# Residue by Residue at the Surface of a DinB Family Protein

The target is a DinB family protein from Flavobacteriaceae; the sequence shown may be one domain of it.

Target sequence: MKPEQLLIGDYPAYYQTYIDQLPQLELLTLLRSQREEMVNFLTNLDPVDLMWSYEAGKWTVAQVLPHMLDTERIFQYRALRIARKDKTPLAGFDQDAYVPASGANDRNLEDLIKEYNAIRESGICMFESFTKEMYKEKGISSGGDLSAAAAGFIIAGHEKHHLSLFKNKYNL

Starting minibinder, 79 residues: MPHWKRINHFLAKAVKLLHANAGKSTDELIGLLIDLVAENADSGDEAAEFMELGLRMIPKVKPAHEERARYGPSSESDR

Co-folded model of the target and the binder:
């Protein structure tokens, strides 16, 4: 499954900017290659970069990291339920509430890397198990239609979005 | 408290202090940083380390301040 195979109705328009970040590669290829890119980025962060924000009131890198982990876990959960044909409307989450609640500045970078690797490996194993039919399943998330495939691509696109912000806004 | 966490706590204060004073001269920012280091370091070795780390943040603050002054606060969410 490649991003070009997603239909407009497979995800709410809000996620279009994340899908637009993606090269036309298979989902598992994206998740595996981006894992390598992310781990390399994280292992090269020094403490000044980790605690940096590019503007007063914006998240530090240390705050963005658990936000990315939370988002990936939630979208893996959504992909799982949708692939199981569960039509229960799935709740949204408030990133602005989650980040201050994460204790981000008190979290060890090496533990965050370990957590990231565990989350990504779990997602890769789950997506490897999906059939073509499972990827096409649609459910209801945050009041809009979402396919299991779109949930996966949103993980990859959201990660590319933050890697781009780290490079272009945080100057890392 | 572990050393890495002491660094994070100091830098969290430093980033806020420097953004709040980003319009001041580099010499004024260095002075504010010296005061913050004195308030937070438990030894001469730690003070030297905190000062080195805080000094590296100053060159990041000036370009970020100029961008905010030019375009206003970012309206895009961090998400």
């Amino acid at each position: 499954m490649k991003p070009e195979q997603l239909l407009i109705g497979d995800y709410p328009a809000y996620y279009q900017t994340y899908i637009d970040q993606l090269p036309q590669l298979e989902l598992l290829t994206l998740l595996r290659s981006q894992r390598e890119e992310m781990v390399n980025f994280l292992t090269n962060l020094d403490p000044v970069d980790l605690m940096w924000s590019y503007e007063a009131g914006k998240w530090t890198v240390a705050q963005v990291l658990p936000h990315m982990l939370d988002t990936e876990r939630i979208f893996q959960y959504r992909a799982l339920r949708i692939a199981r044909k569960d039509k229960t409307p799935l709740a949204g989450f408030d990133q602005d509430a989650y980040v201050p609640a994460s204790g981000a500045n008190d979290r060890n970078l090496e533990d965050l890397i370990k957590e990231y690797n565990a989350i990504r490996e779990s997602g890769i194993c789950m997506f490897e198990s999906f059939t073509k039919e499972m990827y096409k399943e649609k459910g209801i998330s945050s009041g809009g239609d979402l396919s299991a495939a779109a949930a996966g691509f949103i993980i990859a696109g959201h990660e590319k979005h933050h890697l781009s912000l780290f490079k272009n806004k945080y100057n890392l | 408290m572990p050393h890495w966490k002491r660094i994070n706590h100091f830098l969290a204060k430093a980033v806020k202090l420097l953004h709040a004073n980003a319009g001041k001269s580099t010499d004024e920012l260095i002075g504010l940083l010296i005061d913050l280091v004195a308030e937070n370091a438990d030894s001469g070795d730690e003070a030297a380390e905190f000062m080195e780390l805080g000094l590296r943040m100053i060159p990041k603050v000036k370009p970020a301040h100029e961008e905010r002054a030019r375009y206003g606060p970012s309206s895009e969410s961090d998400r």

Every structure here was modelled and every effect on binding was judged in silico from a model's view of the interface, so nothing was measured and real binding remains unknown.

## The first turn of helix 1 and the C-terminal tail

The first mutant carried W4->Y + A69->L + D78->N. W4, near the start of the binder's helix 1, lay against target D106, R107 and N108, where a target helix gives way to a loop. A69, on helix 3, had no lasting contact with the target. D78, in the binder's C-terminal tail, rested on target W59, and its backbone hydrogen-bonded to target H162. This mutant was predicted to improve binding over the starting design, and all three mutations were carried forward. Y4 kept its contact with R107 and N108 and added a side-chain hydrogen bond to the backbone of D106. The N78 side chain hydrogen-bonded to the backbones of target G57 and W59 and also touched K58. L69 still made no steady contact. A plausible reason is that tyrosine and asparagine both offered polar groups to exposed target backbone, though the three mutations were not separated.

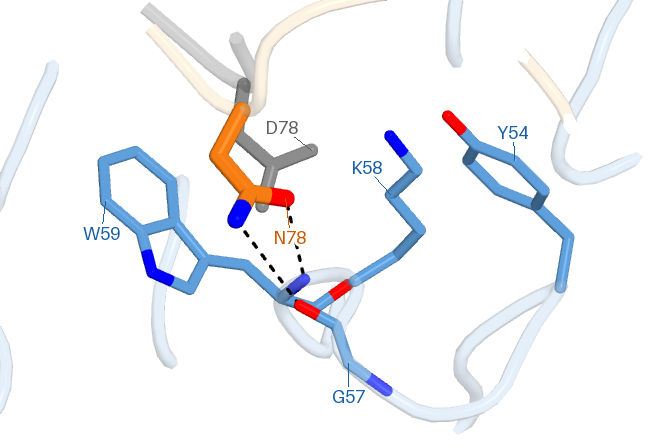
Close-up of D78->N beside target Y54, G57, K58 and W59, with the old side chain gray, the new one orange and the target's residues blue. Only one of the repeated predictions is pictured each time, with dashes for its possible hydrogen bonds; a bond that most other predictions lack is treated as absent in the text.

The next mutant, built on the best design so far, combined L11->V + N78->E. L11, on helix 1, filled a greasy patch made by target P47, V48 and M51. N78 had the tail contacts just described. The calculation strongly disfavored this pair, and the best design so far stayed as it was. V11 still met V48 and M51 but no longer reached P47, as might be expected of a shorter side chain. E78 kept its side-chain hydrogen bond to the W59 backbone but lost the one to G57. Its negative charge lay near K58, so charge alone does not explain the result.

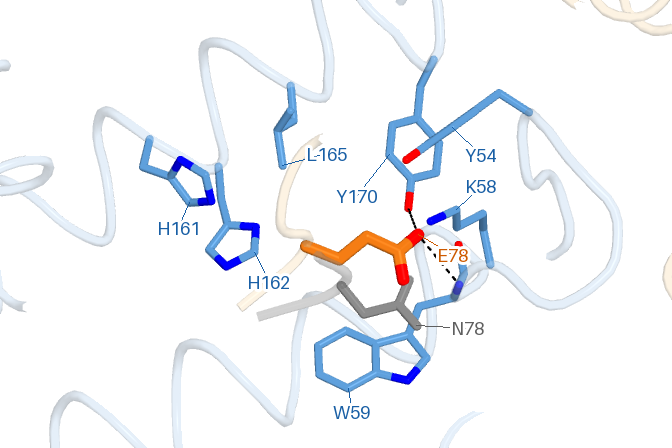
Close-up of N78->E with target Y54, K58, W59, H161, H162, L165 and Y170.

Another mutant joined K60->N + E76->I + R79->K. K60, on helix 3, touched target V48 and W52 and formed a salt bridge with D49. E76, in the tail, paired with target K169, while its backbone hydrogen-bonded to K58. R79, the last residue, lay against target Q95, formed a salt bridge with D96 and hydrogen-bonded through its backbone to H161. Predicted affinity was far lower, and none of the three was kept. The modelled binder shifted on the target: N60 kept only W52, I76 moved onto Y18, and K79 ended up beside S142. Two of the mutations removed a charge that had faced an opposite one, which probably contributed, but the shift blurs any finer reading.

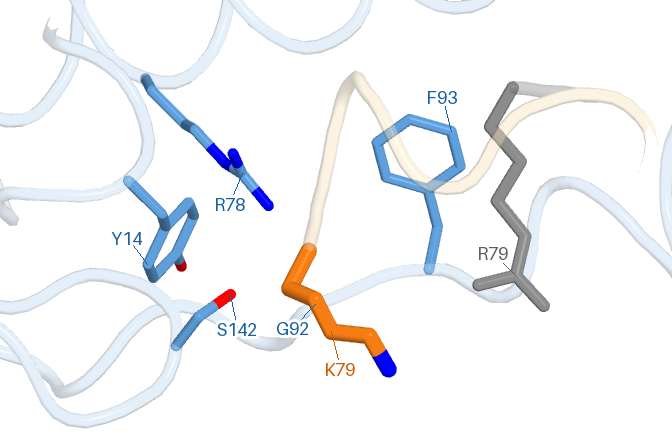
Close-up of R79->K with target Y14, R78, G92, F93 and S142, the old binder laid onto the new pose.

## Around target D106 and E55

Next came K5->M + R68->I. K5, one position after Y4 on helix 1, lay against target D106. R68, towards the end of helix 3, lay against target E55. Both were positively charged residues next to acidic ones. The calculation favored the double mutant over the best design so far, and it became the new best. M5 still touched D106 and I68 still touched E55, while the unchanged E76 gained a hydrogen bond to target Y54. Losing two seemingly well-matched charges would not be expected to help, and the contacts do not explain why it did.

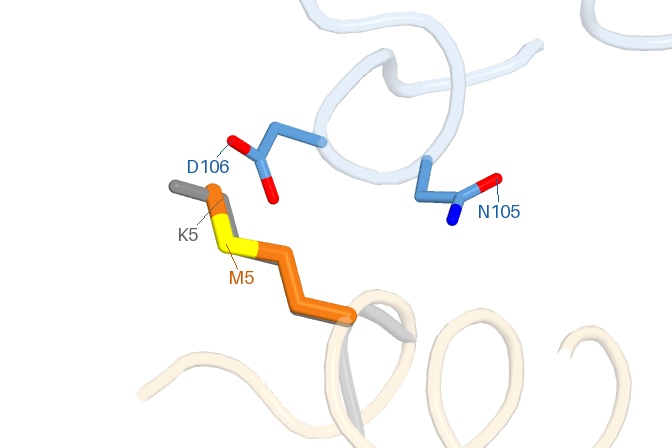
Close-up of K5->M with target N105 and D106.

The following mutant carried Y4->H + K60->F + R79->E. In the best design so far, Y4 bonded to the D106 backbone and touched R107 and N108, K60 spanned V48, W52 and D49, and R79 rested on Q95 with its backbone bonded to H161. Together the mutations were predicted to impair binding severely, and they were dropped. H4 kept the D106 hydrogen bond but lost R107. F60 still lay on V48 and W52, yet had no charge with which to pair with D49. E79 had no lasting contact at all. The lost salt bridge at position 60 is one likely cost among several.

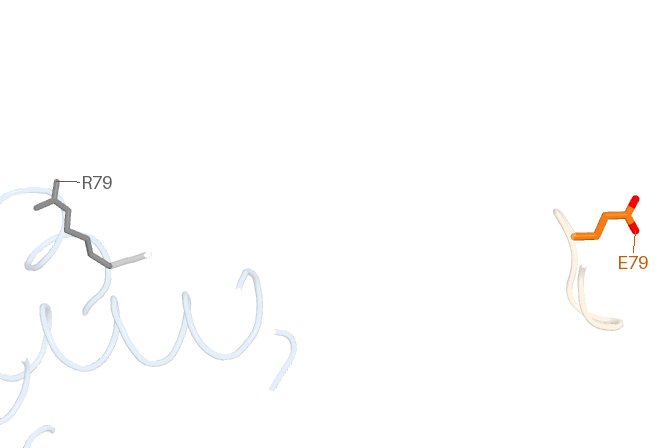
Close-up of R79->E, the old binder laid onto the new pose, with no target residue near enough to be drawn.

Position 4 changed again in Y4->V + P73->L. P73, in the loop after helix 3, only brushed target E55. This mutant, too, was predicted to lose much of its binding, so Y4 and P73 stayed. V4 merely grazed N108, and L73 made no steady contact. Valine is small and has no polar side-chain group, so it could replace neither the reach of tyrosine nor its hydrogen bond, which probably mattered more than the slight change at position 73.

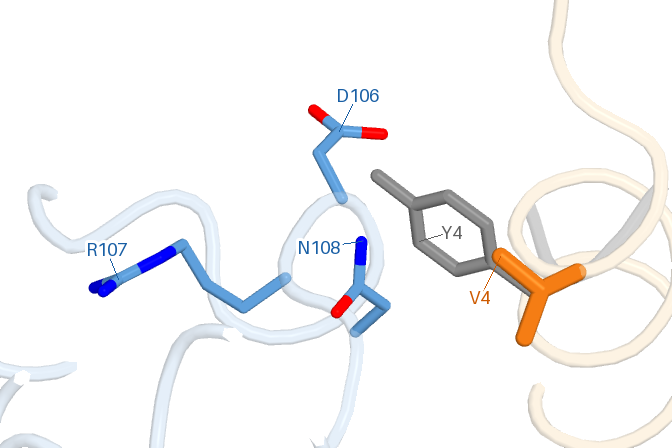
Close-up of Y4->V with target D106, R107 and N108.

A further mutant combined M5->R + I34->R + Y71->N. M5 lay against target D106, while I34 on helix 2 and Y71 on helix 3 had no steady contact with the target. Binding was predicted to diminish sharply, and the best design so far was unchanged. R5 still lay against D106, and positions 34 and 71 remained out of contact. Elsewhere, I68 lost E55, A64 lost W52 and L11 lost V48. An arginine beside an acidic residue looks sensible, so the contacts at position 5 do not account for the drop. The other two mutations may have disturbed the binder itself, but this cannot be settled here.

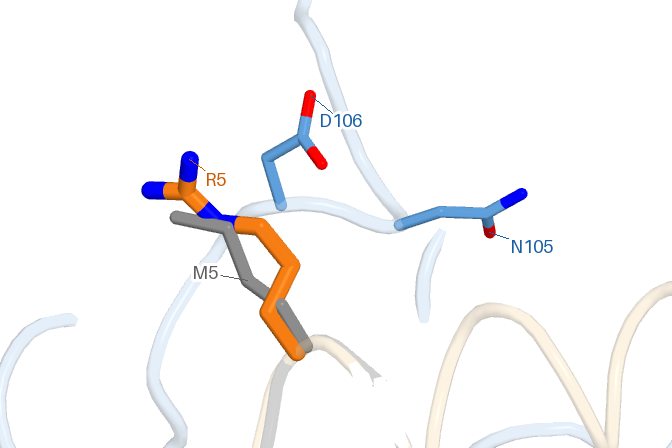
Close-up of M5->R with target N105 and D106.

## Helix 3 over target V48 and W52, and the binder's two ends

R56->V + V61->A altered two helix 3 positions. R56 formed a salt bridge with target D46 and lay on V48; V61 rested on the broad ring of target W52. The pair was strongly disfavored by the calculation and was not kept. V56 held on to V48 but could not pair with D46, because valine carries no charge. A61 still touched W52, although the neighboring A64 no longer did.

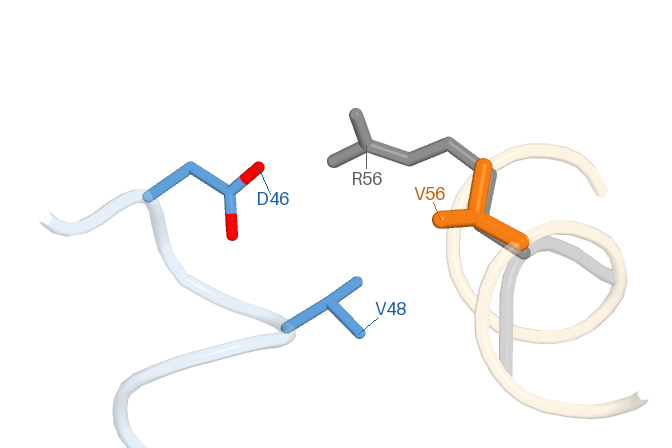
Close-up of R56->V with target D46 and V48.

The next mutant changed both ends of the binder and the middle of its contact surface: Y4->S + H19->N + R79->G. H19, at the far end of helix 1, touched target W52 and E55, and its side chain hydrogen-bonded to the backbone of S53. Predicted affinity was much lower, and the best design so far remained in place. S4 only grazed N108. N19 kept the S53 hydrogen bond but lost its contact with W52 and E55. G79 gained backbone hydrogen bonds to target Y18, H67, H158 and H162, but these evidently did not compensate. The shared feature was a loss of side-chain bulk, a likely contributor.

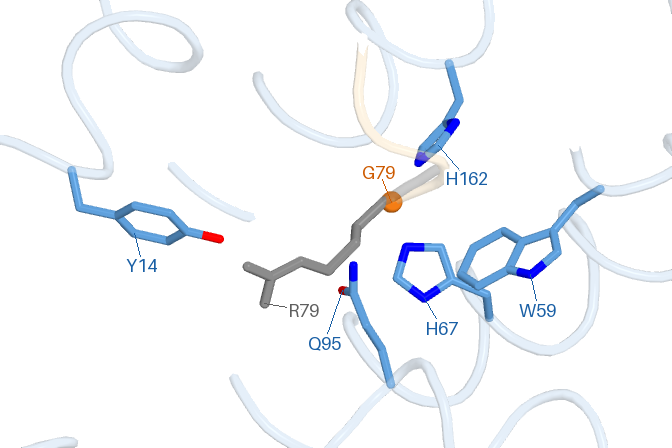
Close-up of R79->G with target Y14, W59, H67, Q95 and H162.

M57->K + K60->R + E76->A followed. M57 on helix 3 sat on target V48 and M51, K60 kept its salt bridge with D49, and E76 paired with K169 and hydrogen-bonded to Y54. The mutant was predicted to bind far worse and was set aside. The model could not place it with confidence, so there are no new contacts to interpret. Putting a charged lysine where methionine had met a greasy surface may have been costly, but the three mutations cannot be told apart.

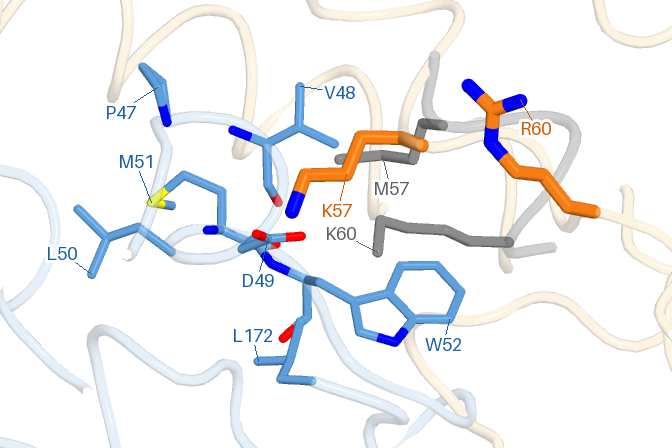
Close-up of M57->K and K60->R with target P47, V48, D49, L50, M51, W52 and L172, the mutant laid onto the earlier design's pose.

R56->L + V61->A returned to the same two helix 3 positions, with leucine now replacing the arginine that paired with D46. Again the calculation predicted a large loss, and neither mutation was carried forward. L56 did little more than brush V48, A61 still touched W52, and A64 again lost W52. As with valine, an uncharged side chain left D46 without its partner, a cost consistent with both mutants.

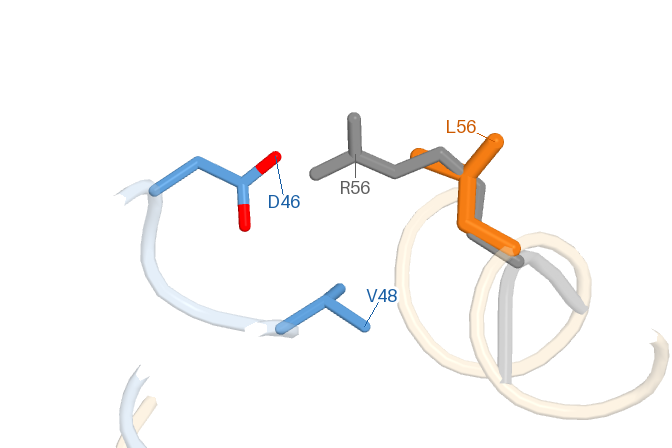
Close-up of R56->L with target D46 and V48.

Then came L53->Q + P73->G + E76->L. L53, at the upper end of the helix 3 contact, lay on target V48; P73 brushed E55; E76 held Y54 and K169. Binding was predicted to be heavily impaired, and the best design so far stood. Q53 still reached V48 and G73 still brushed E55. L76 touched K169 and kept its backbone hydrogen bond to K58, but an uncharged leucine could not maintain the salt bridge. That loss is a reasonable partial explanation.

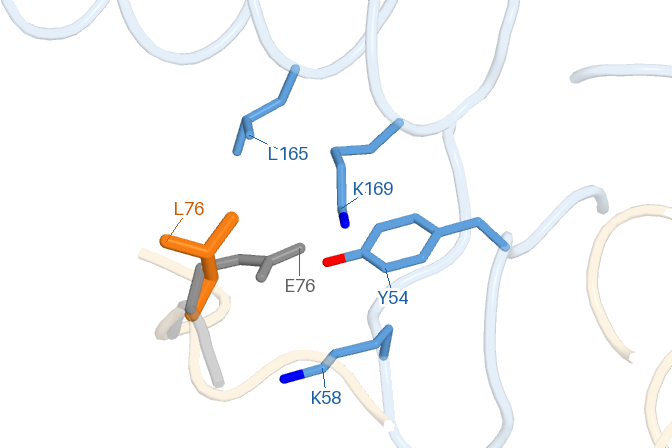
Close-up of E76->L with target Y54, K58, L165 and K169.

## Polar partners, target W52 and the tail

M5->R + I68->R + S74->R added three positive charges. M5 lay against D106 and I68 against E55, while S74, in the loop after helix 3, hydrogen-bonded to E55 and K169. The mutant was predicted to bind far less well, and the earlier residues were retained. R5 even gained a side-chain hydrogen bond to the D106 backbone, and R68 still touched E55. R74, however, lay close to target K169, so repulsion between like charges is a likely penalty.

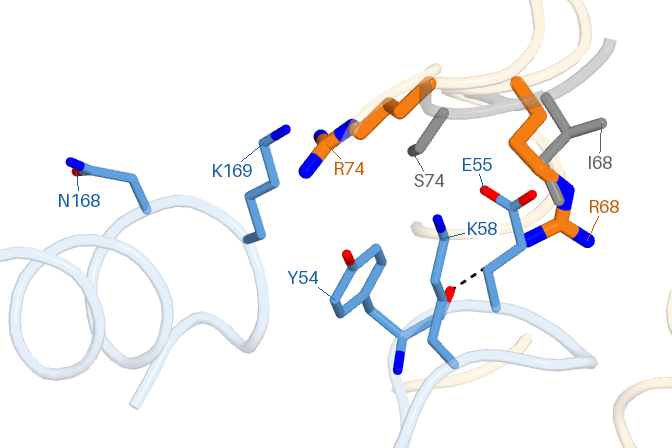
Close-up of I68->R and S74->R with target Y54, E55, K58, N168 and K169.

In N8->V + V61->A, the first mutation affected a helix 1 residue that touched target M51 and N105 and whose side chain hydrogen-bonded to the N105 backbone. V61 again lay on W52. The calculation placed this mutant far below the best design so far, and it was not adopted. No trustworthy pose emerged. Valine cannot form the side-chain hydrogen bond that asparagine made, which may be part of the cause.

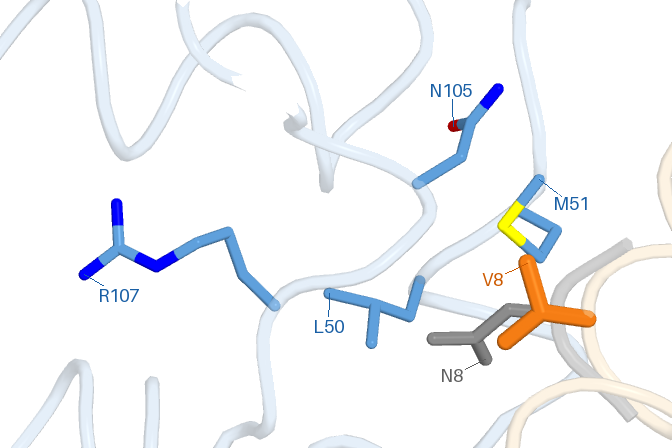
Close-up of N8->V with target L50, M51, N105 and R107.

H19->A + N78->S paired the W52-facing histidine with the tail asparagine that bonded to the G57 and W59 backbones. Predicted binding fell steeply, and both original residues were kept. Here, too, the model gave no reliable placement. Alanine lacks both the ring and the polar group of histidine, a probable loss, although the serine's share is unknown.

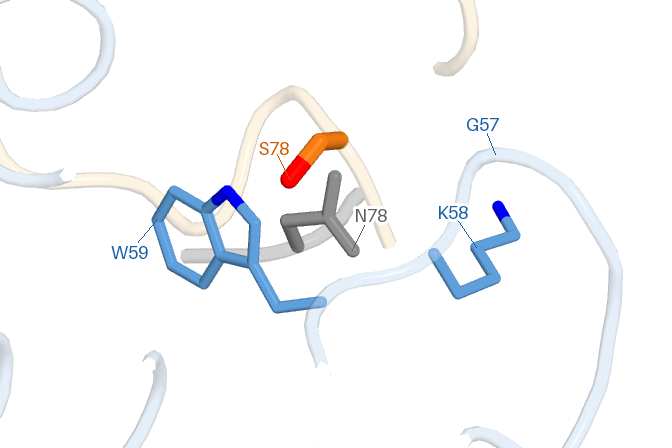
Close-up of N78->S with target G57, K58 and W59.

Y4->W + H9->Q + N78->D brought back two residues from the starting design. H9, on helix 1, touched target N105 and hydrogen-bonded to D106. The mutant was predicted to bind less well, a clear loss but not among the most severe, and the best design so far was kept. W4 lay across D106, R107 and N108 without tyrosine's hydrogen bond. Q9 only grazed D106. D78 kept the W59 backbone bond but lost G57, and E76 lost both Y54 and K169. Fewer polar contacts overall offer a plausible reason.

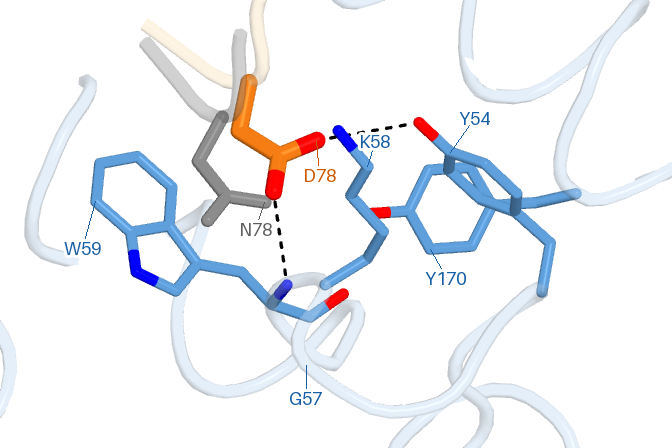
Close-up of N78->D with target Y54, G57, K58, W59 and Y170.

V61->S + S75->N tested a polar residue against W52. S75, in the tail, had only brushed target K58. The pair was predicted to diminish binding greatly and was rejected. S61 still touched W52, but A64 lost it and I68 lost E55, while N75 had no steady contact. Serine is smaller and more polar than valine, and so probably a poorer match for a large aromatic ring.

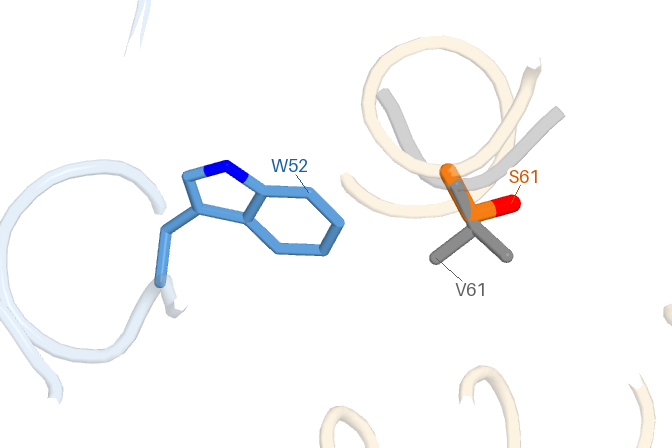
Close-up of V61->S with target W52.

M5->I + I68->Y + P73->I revisited positions beside D106 and E55. M5 and I68 lay against those two residues, and P73 brushed E55. This mutant was disfavored by the calculation, plainly but not drastically, and was not carried forward. I5 still touched D106, yet the neighboring Y4 lost its hydrogen bond there. Y68 lost E55, and I73 still only brushed it. The bulkier tyrosine may have fitted poorly at position 68.

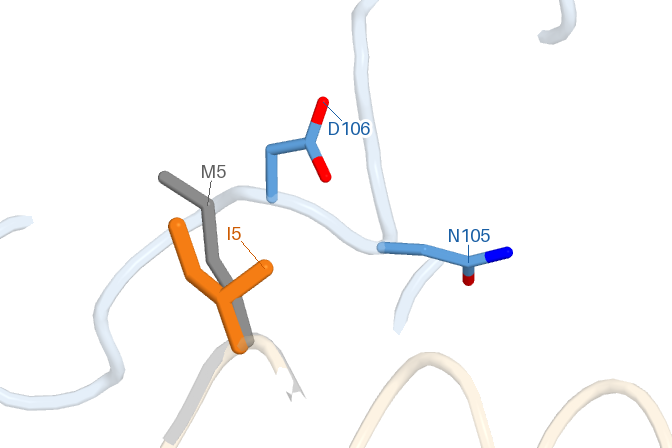
Close-up of M5->I with target N105 and D106.

The best design overall was therefore the K5->M + R68->I mutant, which also carried W4->Y, A69->L and D78->N. It was predicted to bind better than the starting design.

Best design: MPHYMRINHFLAKAVKLLHANAGKSTDELIGLLIDLVAENADSGDEAAEFMELGLRMIPKVKPAHEEILRYGPSSESNR

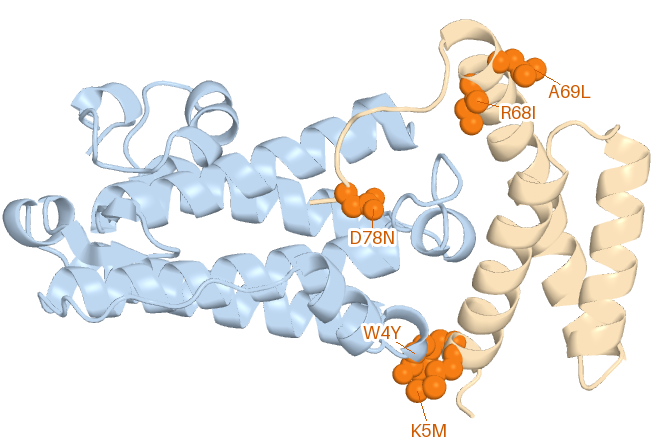
The whole complex, target pale blue and binder pale orange, with the side chains that differ from the starting design shown as orange spheres.

## What this target wants from a binder

The predictions favor a helix 1 that begins with tyrosine at position 4, able both to cover target R107 and N108 and to hydrogen-bond to the D106 backbone. Histidine, valine, serine and tryptophan all appeared in weaker mutants, though never alone. At position 5, methionine was preferred; arginine and isoleucine fared worse in company, despite keeping contact with D106. Further along, N8 and H9 supplied polar contacts, L11 filled the patch around P47, V48 and M51, and H19 combined a ring against W52 with a hydrogen bond to S53.

On helix 3, the predictions favor greasy side chains at 53, 57 and 61 over V48, M51 and W52, with positive charges at 56 and 60 facing D46 and D49. Isoleucine at 68 belonged to the best design even though it faced acidic E55, a reminder that opposite charges are not always rewarded.

In the tail, asparagine at 78 suited the exposed backbones of G57 and W59, glutamate at 76 suited K169 and Y54, and arginine at 79 suited Q95. What to avoid, on these predictions, is shrinking the residues that cover W52, removing the charges that face D46, D49 or K169, and adding positive charge beside K169. Because every mutant combined mutations, these are well-supported guesses about each position, not isolated effects.